Scientist: One histidine on the iron-sulfur cluster assembly protein from Desmospora stands out, because both chains of this antibody Fv meet it.

The target is: MEVIIEPNTHQRLMECRPTTDAALRLAALHEGCGCGATLLYEMNWDLPQPDDLRQEVGSITVVVDRESALYFDSTLQVEHLPDANGFSLKSANQIYLSNTAL

The starting design is: VH: EVKLVESGGGLVKPGGSLKLSCAASGFTISSYAMSWVRQTADKRLEWVASIYRSGNIYYSGSVKGRFTISRDIARNILYLQMSSLRSEDTAMYYCARISYSGRYLKHWGQGTLVTVSS VL: DVVVTQTPLSLPVSLGDQASISCRSSEVVPDIKGLYFLEWYLQKPGQSPKLLIYKASFRAPGVPDRFSGSGSGTDFTLKISRVEAEDLGVYYCFDDREGNNKFGGGTKLEIK

Structure prediction before any mutation:
Amino acid sequence: MEVIIEPNTHQRLMECRPTTDAALRLAALHEGCGCGATLLYEMNWDLPQPDDLRQEVGSITVVVDRESALYFDSTLQVEHLPDANGFSLKSANQIYLSNTAL
Amino acid sequence: EVKLVESGGGLVKPGGSLKLSCAASGFTISSYAMSWVRQTADKRLEWVASIYRSGNIYYSGSVKGRFTISRDIARNILYLQMSSLRSEDTAMYYCARISYSGRYLKHWGQGTLVTVSS
Amino acid sequence: DVVVTQTPLSLPVSLGDQASISCRSSEVVPDIKGLYFLEWYLQKPGQSPKLLIYKASFRAPGVPDRFSGSGSGTDFTLKISRVEAEDLGVYYCFDDREGNNKFGGGTKLEIK
């Protein structure tokens, strides 16, 4: 899995990062609401765990737990959305998050 | 290092109540789904209850209406309040942390024994 | 309602043997990637259960590659290619779909 972060997005992520130890976690969650189990996607700051898949993108550590990795395409893009003051997560085939706050 | 330590087990009469505690360290319990699983003397395992990060709670049919799962986030403790206890509730009760994004039981405590007997 | 049946109940082996354990769930629906909500756990004597396999076929971190999981639909198998002394204990499959959450009855792997 490869995560692409362009320089402008990288700078915005650094500005939002709560601590120098925080990693950008990408997750696909199986928590249902009683209407059936669906995948919920999440992008948030978190502490790395020993069994995470890791990628360093500049000064940002991106982490994905092994289960979540099964549900993402091989190449992902994280983009800053200046007008919405948020971020998107997508691949060539799918939008996982159209806009989320960090 | 993730650690889960159960306590509060003991001998109780049918119809009685007991509150189990699970002290968690090495992680913040509000960041993970947590479960109770029990093992009877014949070594059968039974899922009992789960609480998710959102606060959503699920119970097995055998305990619904009698057991309450809860957590104290400030003290990092998971609880299981048991009421209307029956002899079939006799088991070793394990606290477990569910995987971050999945549903499987990744880390288990050592258990606390509950015996329901007259 | 889900019934999870595990066979055999006892599996005597010699060290170095291949071992095979079966799990049948009456209602297993795959997720959107075609993956099954089925795990395998090992409980060694005097210990808590430990995860071996998740999503029917993926080894947990640190699990030796002599363990392999397979299956689809209602029938799943755990194989151990060369049994070692540390593999002895009780194996459980678990159907972890929401609303199911049922363990198999267990298989005791023991020396002949």
């Amino acid at each position: 899995m490869e995560v692409i972060i362009e320089p402008n997005t990288h700078q915005r992520l650094m500005e939002c990062r709560p601590t120098t130890d925080a990693a950008l976690r990408l997750a696909a969650l199986h928590e249902g609401c009683g209407c059936g189990a669906t995948l919920l996607y999440e992008m948030n700051w978190d502490l790395p765990q020993p069994d995470d898949l890791r990628q360093e993108v500049g000064s940002i550590t991106v982490v994905v737990d092994r289960e979540s990795a099964l549900y993402f395409d091989s190449t992902l893009q994280v983009e800053h959305l200046p007008d919405a003051n948020g971020f998107s997560l997508k691949s060539a085939n799918q939008i996982y998050l159209s806009n989320t706050a960090l | 290092e993730v650690k889960l330590v159960e306590s509060g087990g003991g001998l109780v009469k049918p119809g009685g109540s007991l509150k189990l505690s699970c002290a968690a360290s090495g992680f913040t319990i509000s960041s993970y789904a947590m479960s109770w699983v029990r093992q009877t003397a014949d070594k059968r395992l039974e899922w009992v209850a789960s609480i998710y990060r959102s606060g959503n709670i699920y119970y097995s049919g055998s305990v619904k209406g009698r057991f309450t799962i809860s957590r104290d986030i400030a003290r990092n403790i998971l609880y299981l309040q048991m009421s209307s206890l029956r002899s079939e509730d006799t088991a070793m009760y394990y606290c477990a942390r569910i995987s971050y994004s999945g549903r499987y039981l990744k880390h288990w405590g050592q258990g606390t024994l509950v015996t329901v007997s007259s | 309602d889900v019934v999870v049946t595990q066979t055999p109940l006892s599996l005597p082996v010699s060290l170095g043997d291949q071992a095979s354990i079966s799990c049948r769930s009456s209602e297993v629906v795959p997720d959107i990637k075609g993956l099954y909500f089925l795990e395998w756990y090992l409980q060694k004597p005097g210990q808590s259960p430990k995860l071996l396999i998740y999503k029917a076929s993926f080894r947990a971190p640190g699990v030796p590659d002599r363990f392999s999981g397979s299956g689809s639909g209602t029938d799943f198998t755990l194989k151990i290619s060369r049994v070692e002394a540390e593999d002895l204990g009780v194996y459980y499959c678990f159907d972890d779909r929401e609303g199911n959450n049922k363990f198999g009855g267990g298989t005791k792997l023991e020396i002949k």

Colleague: That is target H30. Antibody residues take H: for heavy or L: for light, target residues have no prefix, and numbering runs sequentially along each chain. All structures and binding changes here are computed, not measured.

Scientist: What does R to M at position H:53, in CDR-H2, do?

Colleague: Predicted binding is weaker. The arginine forms a salt bridge with E42, which neutral methionine cannot supply. That may explain the drop, though the variant's placement is uncertain. The starting design remains the incumbent, our best so far.

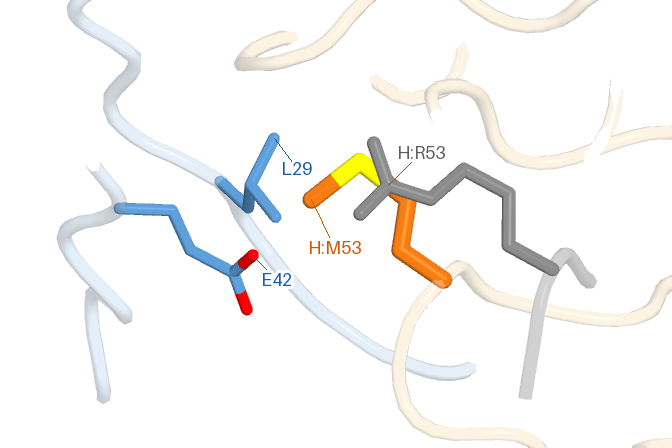
R to M at position H:53, with the old side chain gray, the new one orange, and target L29 and E42 blue. Only one of the repeated predictions is pictured each time, with dashes for its possible hydrogen bonds; some don't hold up in repeat predictions, and the text doesn't count them.

Scientist: And S to W at position H:101, in CDR-H3?

Colleague: This is expected to reduce affinity greatly. The serine lies against L29, pairs its backbone with that of H30, and hydrogen-bonds to D65 and S68. No reliable arrangement emerges with tryptophan, probably because its rings overfill this snug polar spot.

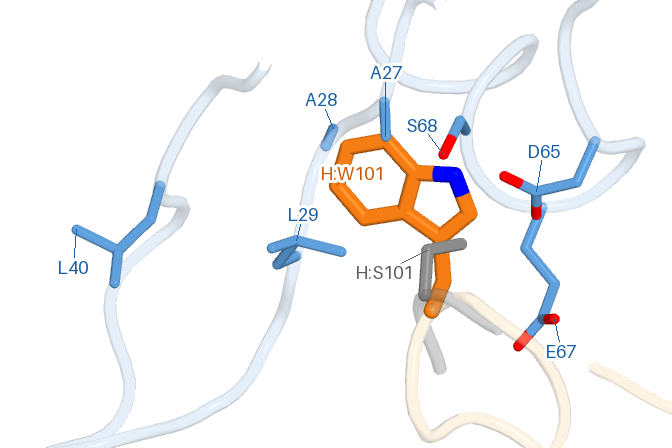
S to W at position H:101, overlaid on the earlier pose near target L29, D65 and S68.

Scientist: How about S to K at position H:31, in CDR-H1?

Colleague: The modelled interface improves, and this becomes the incumbent. Serine has no lasting contact, whereas lysine forms a salt bridge with D46 and a hydrogen bond to the W45 backbone. Its length and positive charge seem to suit this acidic spot. The H:S54 backbone also gains a hydrogen bond to E31.

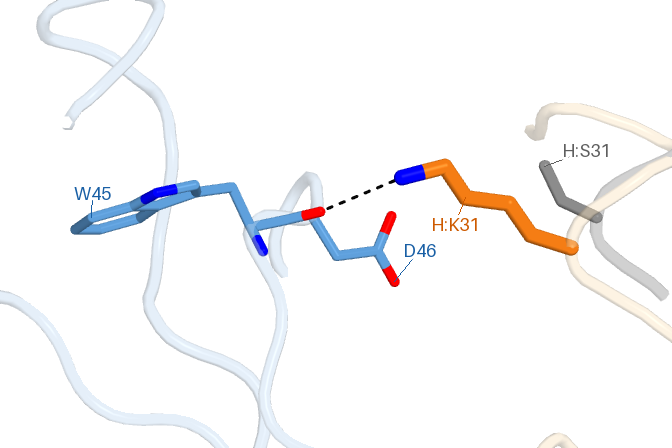
S to K at position H:31, with target W45 and D46.

Scientist: What happens with F to Y at position L:58, in CDR-L2?

Colleague: Predicted binding is about the same, so the incumbent stays. Either ring rests on L70, and the added hydroxyl finds no target partner. Elsewhere, E31 loses its packing with H:Y52 and its bond to the H:S54 backbone.

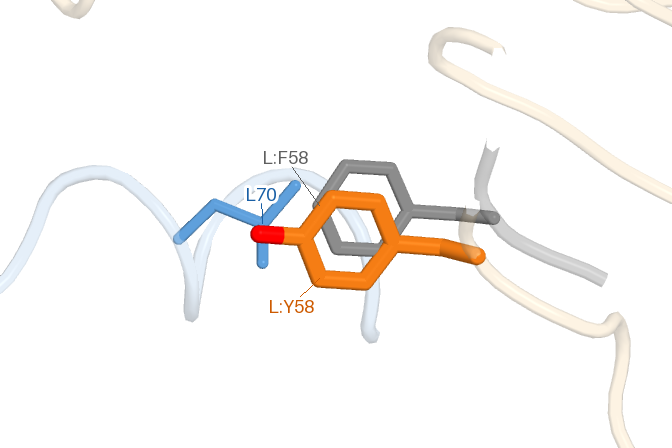
F to Y at position L:58, beside target L70.

Scientist: And A to G at position H:33, in CDR-H1?

Colleague: Expected affinity hardly moves, and the replacement is not kept. Neither residue holds a contact with the target. Packing of H:Y100 on D65 and of L:E98 on G34 disappears without evident cost.

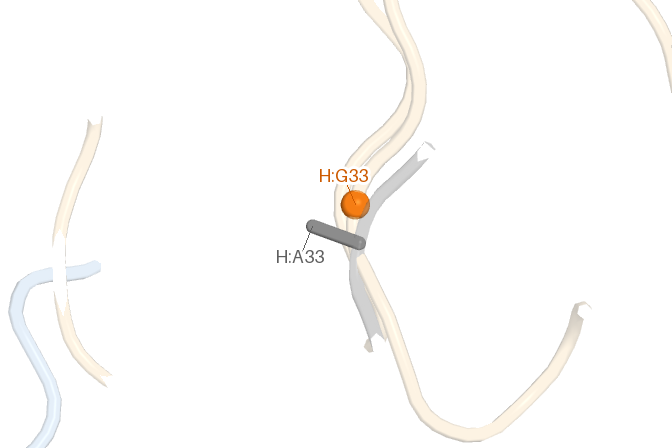
A to G at position H:33, with no target residue near enough to draw.

Scientist: What about P to Y at position L:61, in CDR-L2?

Colleague: It is a comparable predicted binder, so proline stays. Both residues lie against D51 and R66, and the larger ring reaches no new partner.

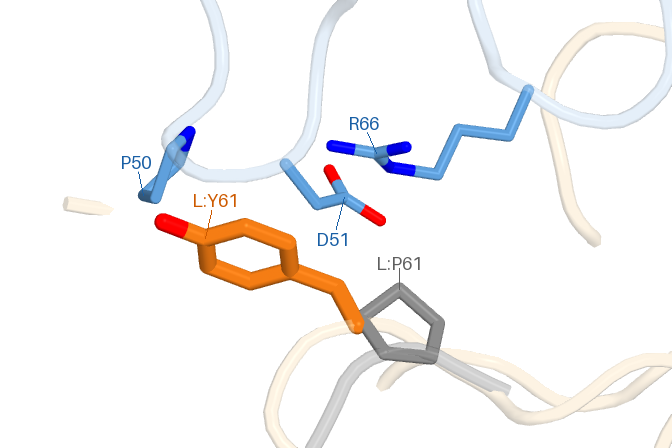
P to Y at position L:61, with target P50, D51 and R66.

Scientist: How does Y to K at position H:52, in CDR-H2, fare?

Colleague: The modelled interface holds level, leaving the incumbent in place. Tyrosine leans on E31, but lysine settles on no partner, so a nearby acid does not guarantee a salt bridge. L:I32 gains packing on A37 and Y71, perhaps offsetting lost contacts of H:S54 with E31, H:Y100 with D65, and L:D31 with Y71.

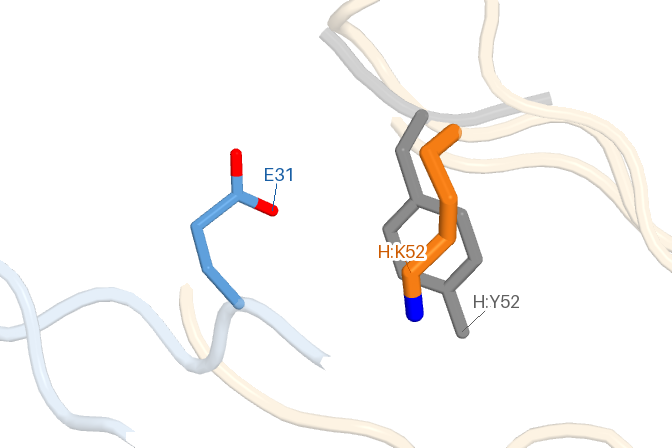
Y to K at position H:52, near target E31.

Scientist: Suppose we combine Y to F at position H:32 and A to G at H:33, in CDR-H1, with Y to T at H:104 and K to Q at H:106, in CDR-H3?

Colleague: That set is predicted to stabilize the complex, and all four replacements enter the incumbent. H:Y32 only grazes R25, D46 and Q49, while phenylalanine packs against Q49. H:T104 keeps the tyrosine's packing on E67 and adds a hydrogen bond, plausibly through its hydroxyl. H:Q106 gives up the lysine's salt bridge to D51 and merely brushes E67, and position H:33 still has no steady contact. Elsewhere, L:R97 meets C35 and L:K55 lets go of E67. No single replacement can take the credit, and the glycine alone is neutral.

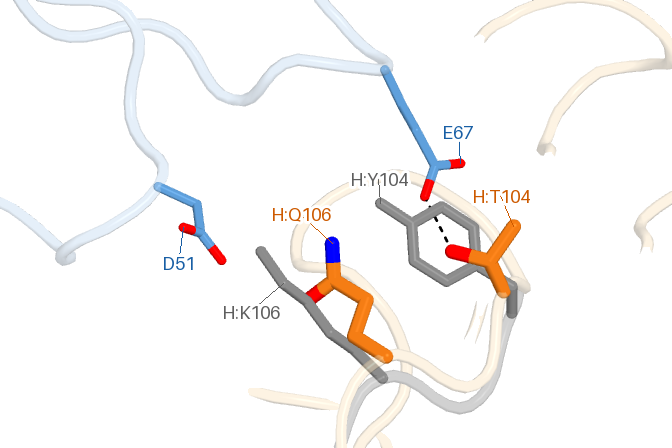
Y to T at position H:104 and K to Q at H:106, with target D51 and E67.

Scientist: What of S to R at position H:99, in CDR-H3, with I to F at L:32, F to L at L:37 and P to R at L:61?

Colleague: This variant is a much poorer predicted binder. In the incumbent, H:S99 hydrogen-bonds to E67 and L:P61 touches D51 and R66. In CDR-L1, L:I32 packs against L39 and shares a backbone hydrogen bond with G36, while L:F37 covers H30 and G36. The variant has no trustworthy placement. Crowding by larger side chains is plausible, but the cause cannot be isolated.

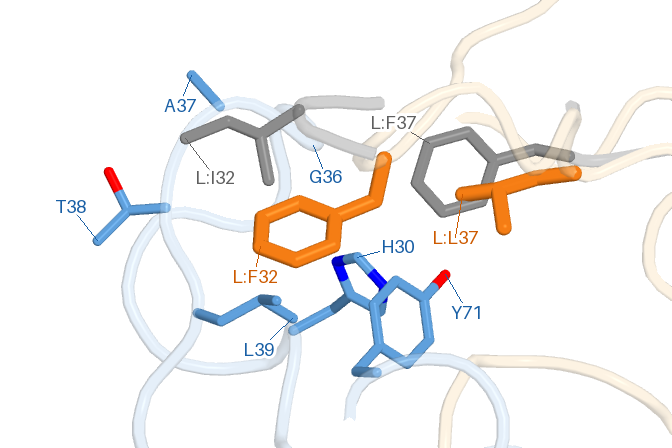
I to F at position L:32 and F to L at L:37, overlaid on the earlier pose near target H30, G36, L39 and Y71.

Scientist: And S to K at position H:99 with Y to M at H:100?

Colleague: Predicted binding is far weaker. The serine bonds to E67, and the tyrosine spreads across R25, A27, L29 and D65; where their replacements would sit is unclear. Both variants with a long cation at H:99 fare badly, hinting at limited room, but losing the aromatic ring could matter as much.

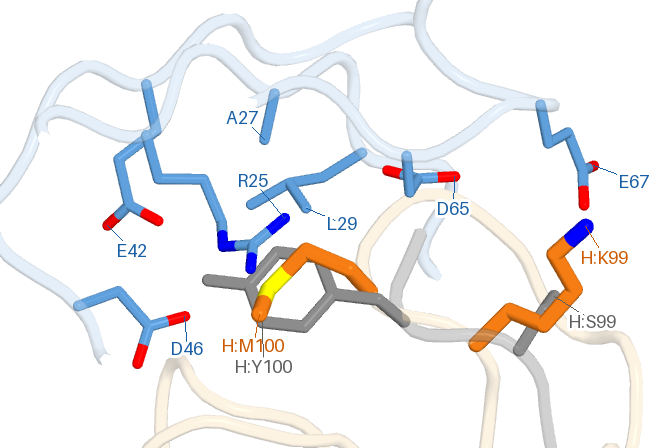
S to K at position H:99 and Y to M at H:100, with target R25, L29, D65 and E67.

Scientist: What does K to P at position L:33, in CDR-L1, do?

Colleague: The modelled interface deteriorates sharply. Lysine lies along Y71, whereas proline keeps no contact. L:D31 also loses its hydrogen bond to Y71, and packing around target C33 and C35 rearranges. Proline restricts the backbone and lacks an amide hydrogen, so it may distort the loop.

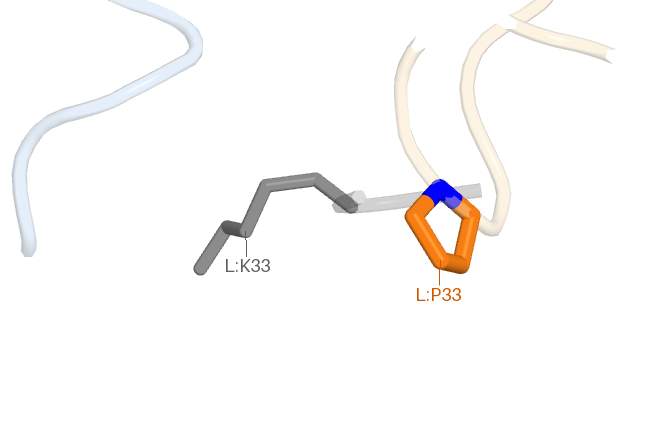
K to P at position L:33, with the old binder overlaid on the new pose and no target residue near enough to draw.

Scientist: Consider R to N at position H:53, R to T at H:97, T to H at H:104 and E to M at L:98.

Colleague: Together they are predicted to destabilize the complex severely. In the incumbent, H:R53 touches L29 and pairs with E42, H:R97 skims Q49, H:T104 bonds to E67, and L:E98 in CDR-L3 rests on G34. The new contacts cannot be assigned with confidence. Losing H:R53 may contribute, since methionine there is also unfavorable.

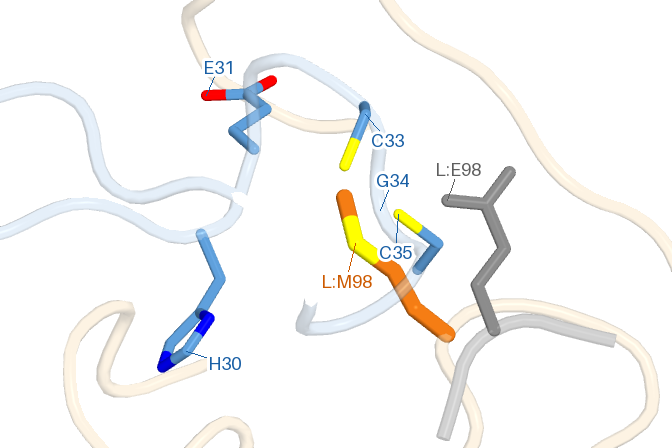
E to M at position L:98, overlaid on the earlier pose near target C33, G34 and C35.

Scientist: How about S to Y at position H:101?

Colleague: It is expected to reduce affinity substantially. Serine engages L29, H30, D65 and S68, while tyrosine leaves the complex without a dependable arrangement. As with tryptophan, bulk is the likely problem, and retaining a hydroxyl does not compensate.

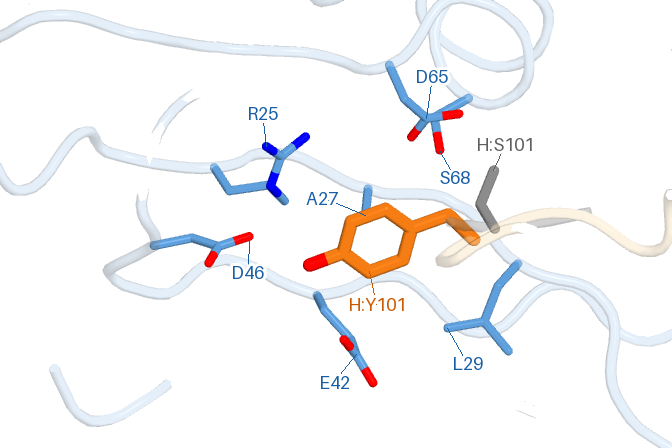
S to Y at position H:101, with target L29, D65 and S68.

Scientist: And R to H at position H:97, in CDR-H3, with N to P at L:101, in CDR-L3?

Colleague: Predicted binding is stronger, so both join the incumbent. Position H:97 trades a faint touch on Q49 for one on D51, and L:101 has no stable contact before or after. The benefit may be indirect: H:V2 now meets P50, H:H107 hydrogen-bonds to D51, and the H:S101 backbone gains a bond to H30. Meanwhile, H:Y100 stops packing on A27, H:T104 stops packing on E67, and L:D31 loses its bond to Y71. The two replacements' effects cannot be separated.

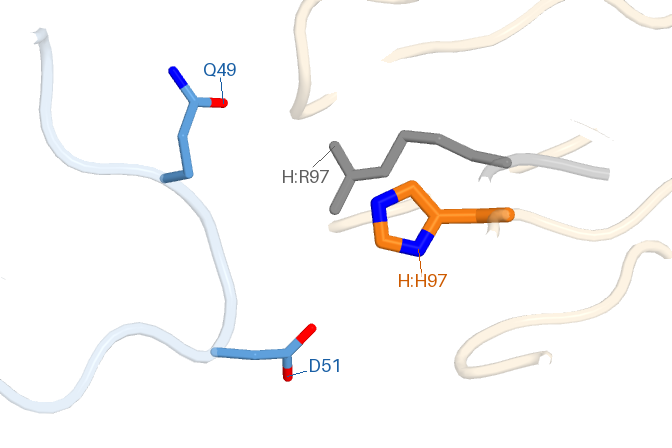
R to H at position H:97, with target Q49 and D51.

Scientist: What about I to F at position H:29, in CDR-H1?

Colleague: This is expected to enhance affinity and is carried forward. Neither side chain engages the target steadily, but neighboring H:T28 gains hydrogen bonds to Q49, and H:Y100 bonds to D46. The larger ring may reposition the loop from within.

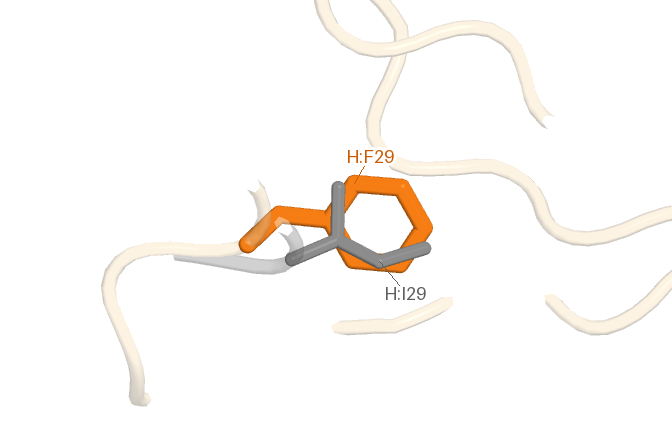
I to F at position H:29, with no target residue near enough to draw.

Scientist: Which design comes out best overall?

Colleague: That one, a far better predicted binder than the start. It carries H:F29, H:K31, H:F32, H:G33, H:H97, H:T104, H:Q106 and L:P101.

Its sequence is: VH: EVKLVESGGGLVKPGGSLKLSCAASGFTFSKFGMSWVRQTADKRLEWVASIYRSGNIYYSGSVKGRFTISRDIARNILYLQMSSLRSEDTAMYYCAHISYSGRTLQHWGQGTLVTVSS VL: DVVVTQTPLSLPVSLGDQASISCRSSEVVPDIKGLYFLEWYLQKPGQSPKLLIYKASFRAPGVPDRFSGSGSGTDFTLKISRVEAEDLGVYYCFDDREGNPKFGGGTKLEIK

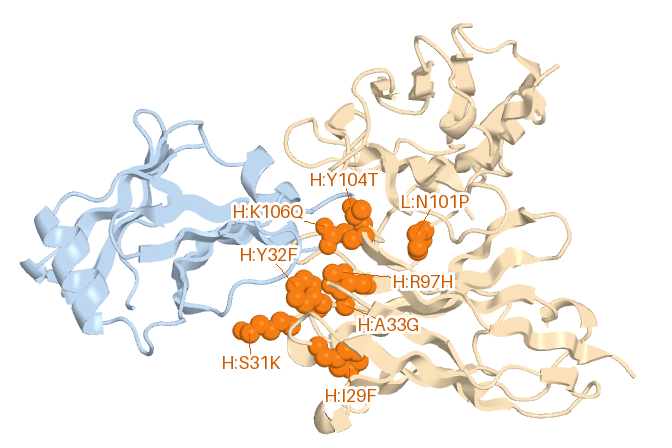
The whole final complex, with the target pale blue, the binder pale orange, and side chains that differ from the start as orange spheres.

Scientist: So what does this target want from a binder?

Colleague: The predictions favor small polar residues in CDR-H3: H:S101 beside H30, D65 and S68, with H:S99 and H:T104 bonding to E67. Alongside them, aromatic H:Y100 covers R25 and L29. They also favor a long cation at H:31 for D46, phenylalanine at H:29, apparently as loop support, and arginine at H:53, although it ends up against L29 without its E42 salt bridge.

In the light chain, L:I32, L:K33 and L:L35 supply aliphatic packing over the L39, L70 and Y71 patch, while L:F37 and L:K55 hold H30. Either phenylalanine or tyrosine suits L:58. The predictions argue against bulky rings at H:101, proline at L:33 and, less certainly because they appear only in combinations, long cations at H:99.